Client: A tryptophan on one of the target's helices stands out at this site. What surrounds it?

Consultant: Mostly hydrophobic side chains, with a more polar stretch nearby. The target is a VapC family toxin, from a type II toxin-antitoxin system of a Gemmatimonadota bacterium. All structures and outcomes here are model predictions, so experiments might show something different.

Client: The target sequence is: MYLLDTGVVFELRRPEPHPSVVRWIIEAPSDQLFLSAATMGEIQAGIENVRDWDPRSATELEVWLEAVIESGAVLPMDAECFREYARIQHRRPRGVSSVAMIAAAARVHQLTVVTRDGQDFRRLGVACVNPFGL

The starting binder, a nanobody, is: QVQLVESGGGLVQPGGSLRLSCVDSRSIFSFGGMNWYRQAPGKERELVAALNQFVFSFYADSVKGRFTISRDNAKNTVYLQMRDLKPEDTAVYYCNLKRFDDDDDNPWGQGTQVTVSS

Computed backbone of the complex, before any changes:
Amino acid sequence: MYLLDTGVVFELRRPEPHPSVVRWIIEAPSDQLFLSAATMGEIQAGIENVRDWDPRSATELEVWLEAVIESGAVLPMDAECFREYARIQHRRPRGVSSVAMIAAAARVHQLTVVTRDGQDFRRLGVACVNPFGL
Amino acid sequence: QVQLVESGGGLVQPGGSLRLSCVDSRSIFSFGGMNWYRQAPGKERELVAALNQFVFSFYADSVKGRFTISRDNAKNTVYLQMRDLKPEDTAVYYCNLKRFDDDDDNPWGQGTQVTVSS
Repeated sequence: MYLLDTGVVFELRRPEPHPSVVRWIIEAPSDQLFLSAATMGEIQAGIENVRDWDPRSATELEVWLEAVIESGAVLPMDAECFREYARIQHRRPRGVSSVAMIAAAARVHQLTVVTRDGQDFRRLGVACVNPFGL
Repeated sequence: QVQLVESGGGLVQPGGSLRLSCVDSRSIFSFGGMNWYRQAPGKERELVAALNQFVFSFYADSVKGRFTISRDNAKNTVYLQMRDLKPEDTAVYYCNLKRFDDDDDNPWGQGTQVTVSS
């Protein structure tokens, strides 16, 4: 089972996404692909930036994001995820880390993270795969 | 055991339009995605368009700007709207979606024939 990181979601939203990423997503079993609630938060932060200068585009992105949430494939950050987040963040720089939240969800649910740059996730002991490199 | 029914094909002139439908009488749309493929005589089946559960739409280069994939959740139906049809679009069109617990790909349906000729 796979957990897409936020960077892969942004790549798929591009007008012309990287062909290897598109092929990887299409070829993966659809019921094995998940998103993190942390990614929903990162996307919403981006939508608020767009709203500052283009409210119509922000509304269209929110319609899209709501449909993604309704898909049922977005994993919540429950108590076990936040306990694991705290273990990951021990003795690390202060502040909120979406990478650590994604890593926590991946540990709790035993998921492989799909990411362009797995170095940060591997340092956190999370299995990963790079859809860009093949 | 075919779970998917394609419809909406037919004979059209070049430049014409058709809308194909893919209906799932089971719960395969619980993930909200579907792929469209086509197979011309003597050729291999090729991906034409995809809509995944995260609402990403993808298109083959040969159909970009002419074809649009969409979903109606209330009807449990995925559509392929085809515009500016060309003779090279002539094929049998199929919908399908890969799932993990299938040892094989999901069985293909009968498809719907699209023929573009004057």

Consultant: We number each chain sequentially, without an antibody scheme. The tryptophan is the target's Trp64, and the binder's CDR2 lies against it and the surrounding hydrophobic surface. CDR3 meets the target from Pro29 to Gln32. Each variant is built on the running best and compared with it.

Client: True or false: with Q53K, the binder is predicted to bind less well than the starting design.

Consultant: False; predicted binding improves, and this becomes the running best. In CDR2, Gln53 hydrogen-bonds to the backbone of the target's Ser30. Lysine keeps that bond, adds one to the Leu33 backbone, and rests against Leu33 and Ala73. Its long carbon chain and charged tip probably suit hydrophobic side chains beside exposed carbonyls. The binder's Phe54 also reaches the target's Ser71, although CDR3 gives up some contacts.

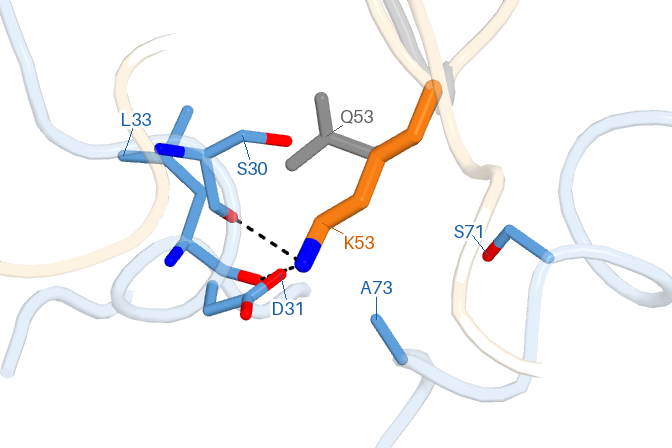
Q53K, with the old side chain gray, the new one orange, and the target's Ser30, Asp31, Leu33, Ser71 and Ala73 blue. Only one of the repeated predictions is pictured each time, with dashes for its possible hydrogen bonds; the description keeps to bonds found in a majority of the models.

Client: Could you say whether K98R is predicted to favour binding?

Consultant: No, it comes out strongly unfavourable. Lys98 in CDR3 lies against the target's Pro29 and makes a backbone-to-backbone hydrogen bond with its Ser30. With arginine, the binder cannot be placed reliably. The charge is the same, so the bulkier tip may be the difficulty, but there is no dependable structure to confirm that.

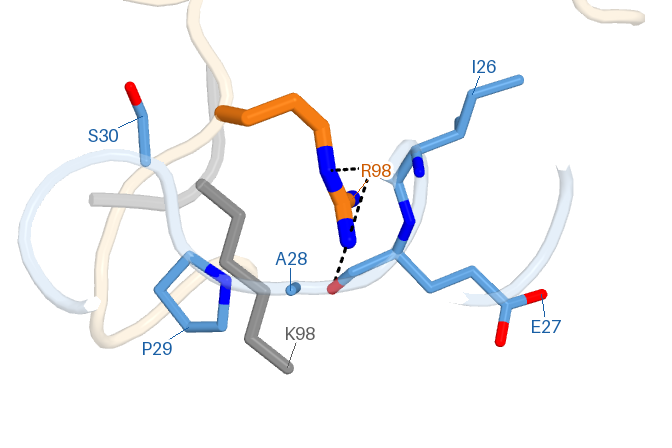
K98R beside the target's stretch from Ile26 to Ser30.

Client: Does R99I/F100Y leave predicted binding unchanged?

Consultant: No, it goes up, and both CDR3 changes carry forward. Arg99 rests on the target's Asp31, whereas Ile99 hydrogen-bonds backbone to backbone with its Ser30 and Asp31. Tyr100, like the phenylalanine, only grazes Pro29 and Asp31, while the binder's Asp101 gains contact with Pro29. Branched isoleucine may encourage an extended backbone suited to pairing, but neither change can take the credit alone.

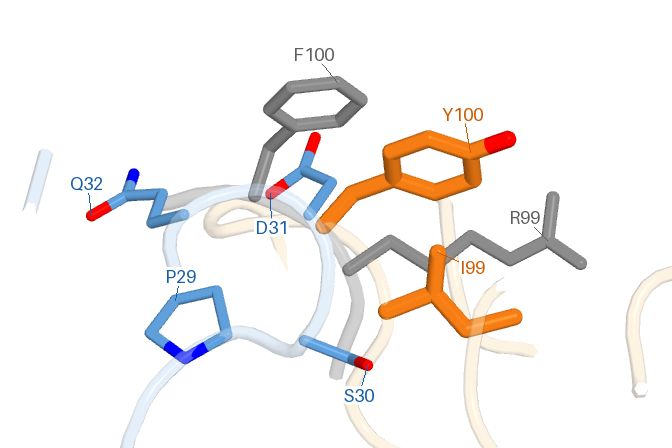
R99I/F100Y with the target's Pro29, Ser30, Asp31 and Gln32.

Client: True or false: F56D lowers predicted binding relative to the running best.

Consultant: True, by a wide margin. Phe56 in CDR2 sits against the target's Val9, Leu12, Arg13 and Trp64, and aspartate leaves no trustworthy model of the complex. A nearby arginine might seem to invite an acid, but these surroundings are largely nonpolar. Losing the ring and burying a charge would probably both be costly.

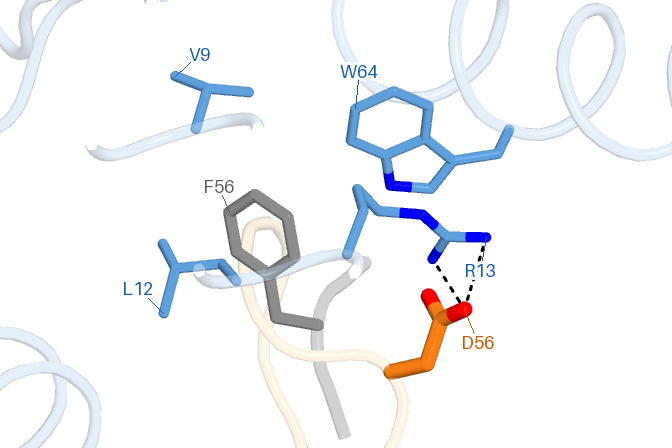
F56D among the target's Val9, Leu12, Arg13 and Trp64.

Client: Is V55L a favourable change in the predictions?

Consultant: No, unfavourable. At this CDR2 position, valine and leucine both touch the target's Trp64 and Ala67, and the binder's Ile99 even gains contact with the target's Asp31. The contacts don't account for the drop; perhaps the shorter valine fits more comfortably against that helix.

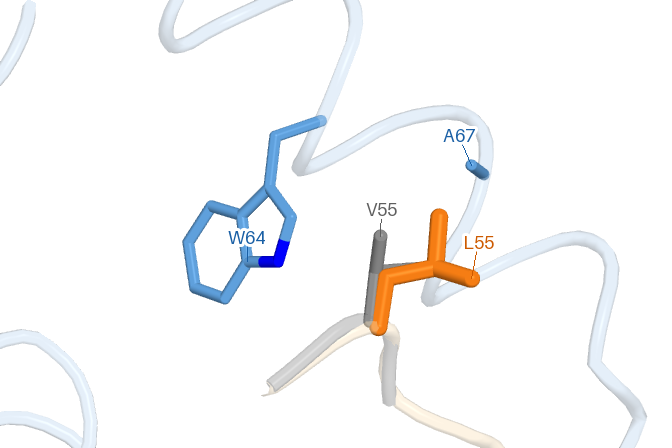
V55L next to the target's Trp64 and Ala67.

Client: Is binding expected to stay the same with F56Y?

Consultant: No, it is predicted to fall sharply. Tyrosine keeps the target's Arg13 but loses Val9, Leu12 and Trp64. The binder's Lys53 also loses its hydrogen bonds and its packing on Leu33, though framework Asn35 now touches the target's Ile26. The added hydroxyl seems to find neither room nor a partner where phenylalanine sits, which would unsettle CDR2.

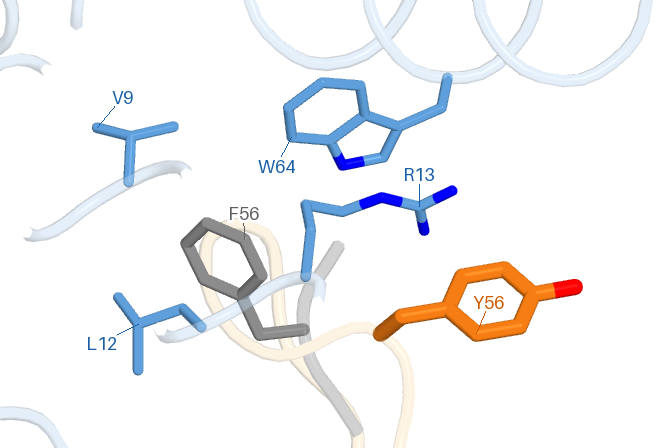
F56Y with the target's Val9, Leu12, Arg13 and Trp64.

Client: True or false: with G32H, the binder is no longer expected to bind as well as the running best.

Consultant: False; it is predicted to bind better, so we keep His32. Gly32 in CDR1 has no steady contact with the target, while His32 hydrogen-bonds through its backbone to the target's Ser30. Since glycine has the same backbone groups, histidine may help by steadying the loop.

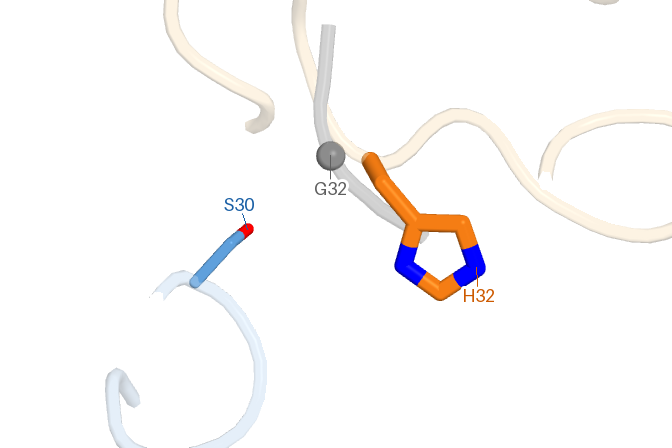
G32H near the target's Ser30.

Client: Could you say whether the predictions favour F58Y?

Consultant: They don't; it is unfavourable. Phe58 in CDR2 covers the target's Leu12, Val22, Ile25 and Ile26. Tyrosine retains only Val22, and the binder's Phe54 loses the target's Ser71. Those aliphatic side chains offer a hydroxyl no hydrogen bond, which probably keeps the ring from settling.

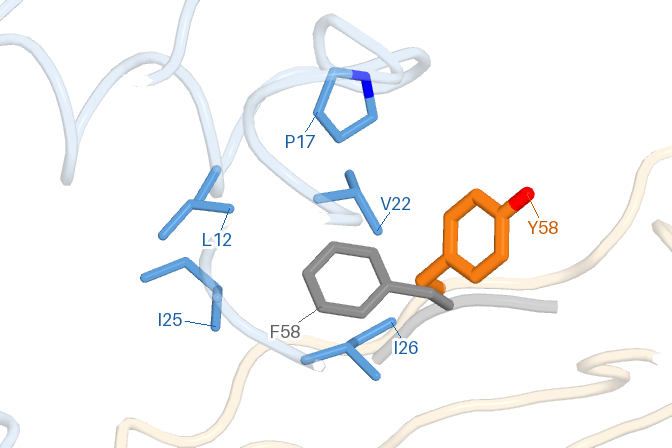
F58Y with the target's Leu12, Pro17, Val22, Ile25 and Ile26.

Client: Does F56T/D101S leave modelled binding where it is?

Consultant: No, it goes far down, and the binder shifts position. Thr56 merely brushes the target's Arg13, giving up phenylalanine's hydrophobic contacts. Ser101 in CDR3 skims Pro29 and Gln32, where aspartate rests on Pro29. The binder's Lys53 loses Leu33, and its Phe54 trades the target's Phe34 for Ile25. Given the other variants at position 56, I suspect the missing ring, but the two effects can't be separated.

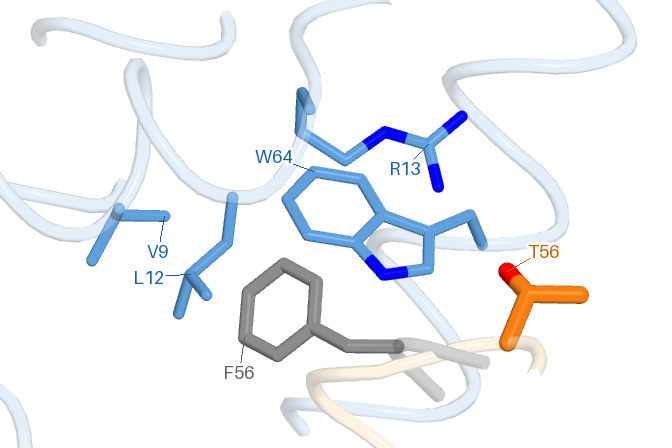
F56T among the target's Val9, Leu12, Arg13 and Trp64.

Client: True or false: F54L weakens predicted binding.

Consultant: True, greatly. Phe54 in CDR2 nestles among the target's Leu4, Leu33, Phe34, Leu35, Ser71 and Ala73, with its backbone hydrogen-bonded to Trp64. Leucine holds only Leu35, and framework Leu47 picking up the target's Ile26 doesn't compensate. Hydrophobicity alone appears insufficient; this pocket seems to need a broad, flat ring.

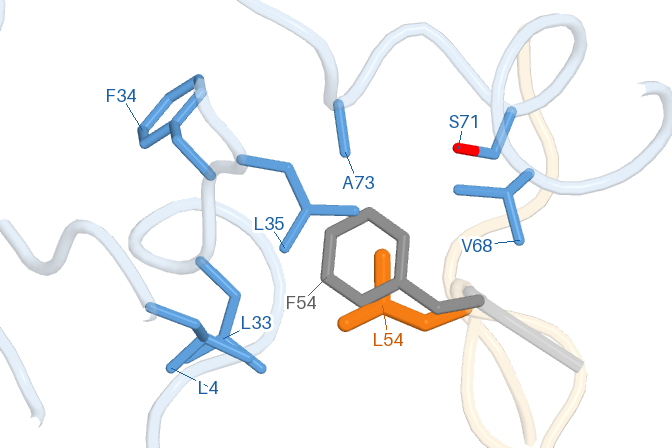
F54L with the target's Leu4, Leu33, Phe34, Leu35, Val68, Ser71 and Ala73.

Client: Would F56S/F58I be favourable for binding, going by the predictions?

Consultant: No, highly unfavourable, and no credible placement emerges. Together these changes remove the binder's ring beside the target's Val9 and Trp64 and its ring over Val22, Ile25 and Ile26. Smaller side chains probably leave too much of that surface uncovered, though this says little about isoleucine by itself.

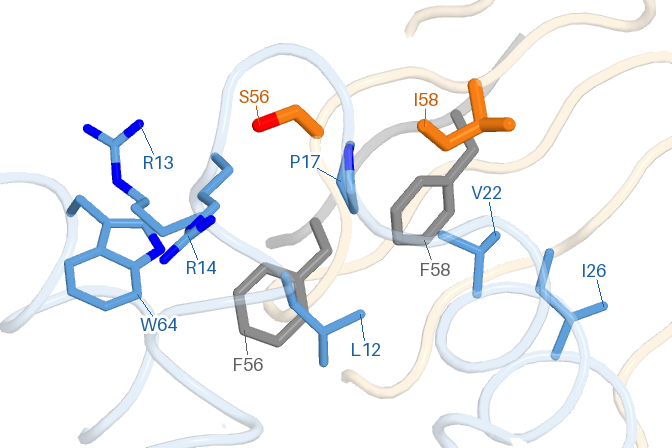
F56S/F58I with target residues including Leu12, Arg13, Val22, Ile26 and Trp64.

Client: Does the binder's S30R leave expected binding unchanged?

Consultant: No, predicted binding rises, giving a new running best. Serine and arginine at this CDR1 position both scarcely reach the target's Ser71, so the benefit looks indirect. The binder's Phe31 now rests on Ser71, and His32 bonds to the target's Ser30 through its side chain instead of its backbone. Leu47 also takes over from the binder's Ala50 against the target's Ile26.

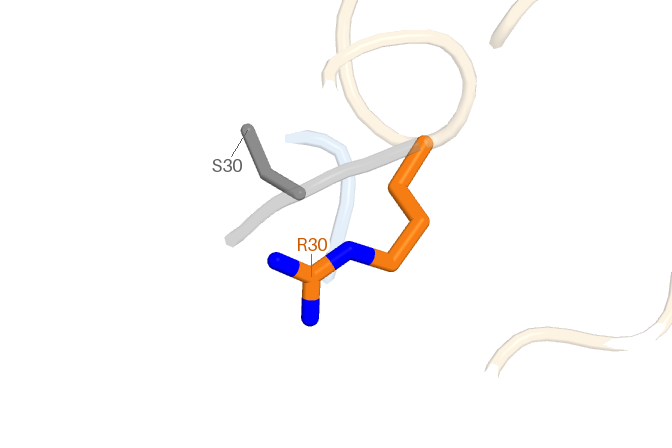
S30R, with the old binder laid onto the new pose and no target residue close enough to be drawn.

Client: True or false: with F31K, modelled binding falls below the running best.

Consultant: False; it is predicted to bind about as well, and Phe31 stays. That CDR1 ring lies on the target's Ser71, whereas lysine only brushes the target's Ser30 and Ser71. The position is probably peripheral enough to tolerate a charge.

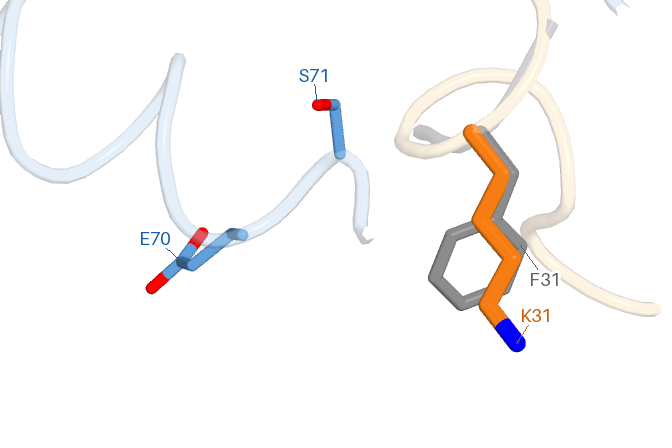
F31K near the target's Glu70 and Ser71.

Client: Could you say whether D101E is expected to help binding?

Consultant: It comes out neutral, so the running best keeps Asp101. Both acids at this CDR3 position lie against the target's Pro29. The extra methylene preserves the charge and finds no new partner, which fits the lack of effect.

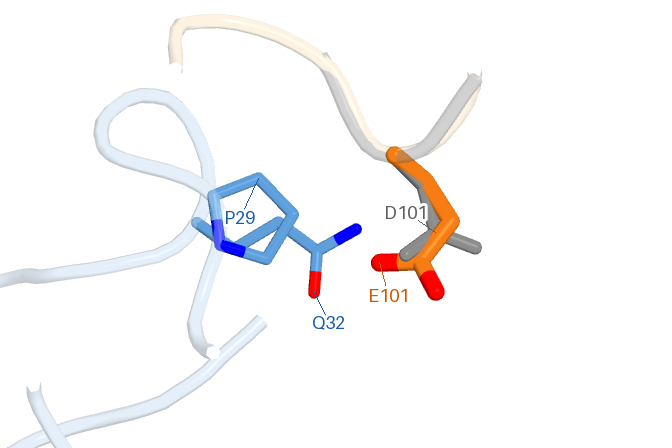
D101E beside the target's Pro29 and Gln32.

Client: Is predicted binding unaffected by Y100V?

Consultant: No, it goes down. Tyrosine and valine alike make only glancing contact with the target's Pro29 and Asp31, so the contacts offer no explanation. The aromatic ring might support the shape of CDR3.

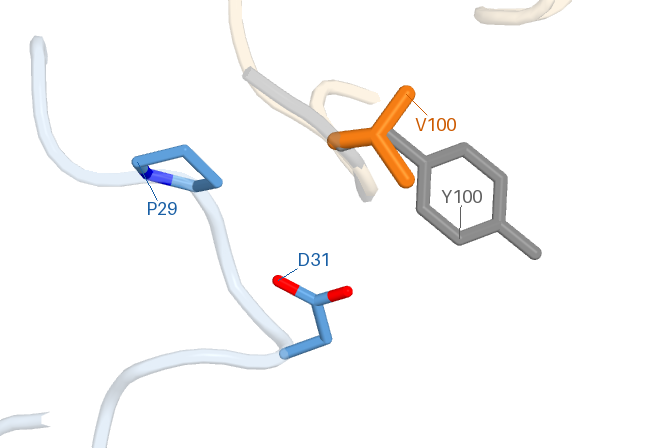
Y100V near the target's Pro29 and Asp31.

Client: True or false: F58S is predicted to bind less well than the running best.

Consultant: True, it is weaker in the prediction. Serine loses the target's Leu12 and Ile25 and hardly reaches Val22 and Ile26. Like tyrosine, it brings a hydroxyl to a nonpolar patch and covers less of it than phenylalanine, which probably explains both results.

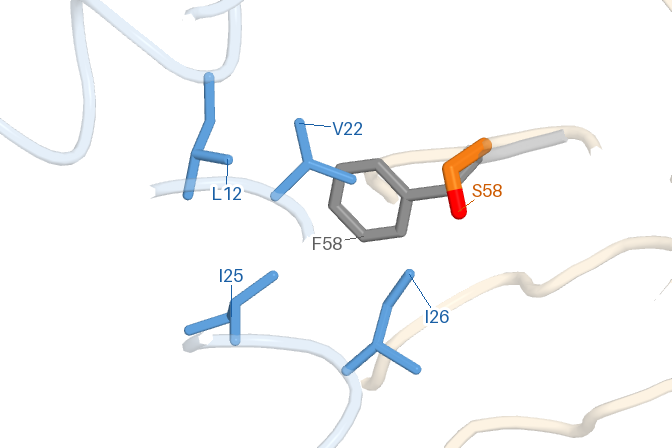
F58S with the target's Leu12, Val22, Ile25 and Ile26.

Client: Which design is best overall?

Consultant: The one carrying S30R/G32H/Q53K/R99I/F100Y. It is predicted to bind far better than the start, with a confidently modelled interface. Its sequence is: QVQLVESGGGLVQPGGSLRLSCVDSRSIFRFHGMNWYRQAPGKERELVAALNKFVFSFYADSVKGRFTISRDNAKNTVYLQMRDLKPEDTAVYYCNLKIYDDDDDNPWGQGTQVTVSS

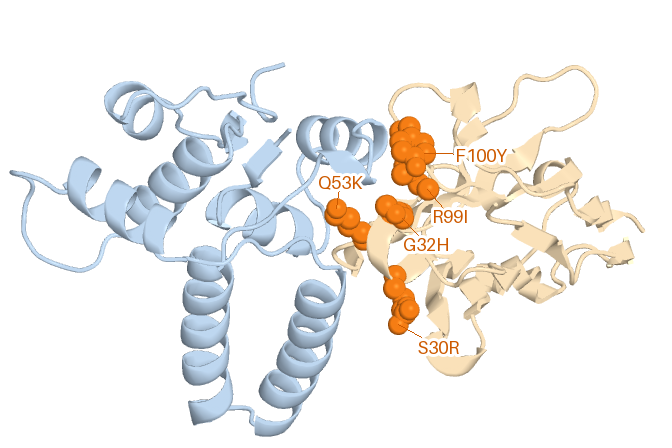
The whole final complex, with the target pale blue, the binder pale orange, and side chains that differ from the start as orange spheres.

Client: So what does this target want from a binder?

Consultant: The predictions favour phenylalanines in CDR2: Phe54 in the pocket around the target's Leu4, Leu33 and Leu35, Phe56 against Val9, Leu12 and Trp64, and Phe58 over Val22, Ile25 and Ile26. A compact Val55 suits the surface at Trp64 and Ala67.

Around the target's Ser30, they favour hydrogen bonds from the binder's Lys53 and His32, plus backbone pairing by Lys98 and Ile99. The binder's Arg30 and Tyr100 are preferred despite little direct contact, while position 31 tolerates lysine and 101 takes either acid.

They weigh against smaller or more polar replacements for those phenylalanines, and against assuming that a conservative change is safe: tyrosine at 56 or 58, leucine at 54 or 55, and arginine at 98 all lower predicted binding.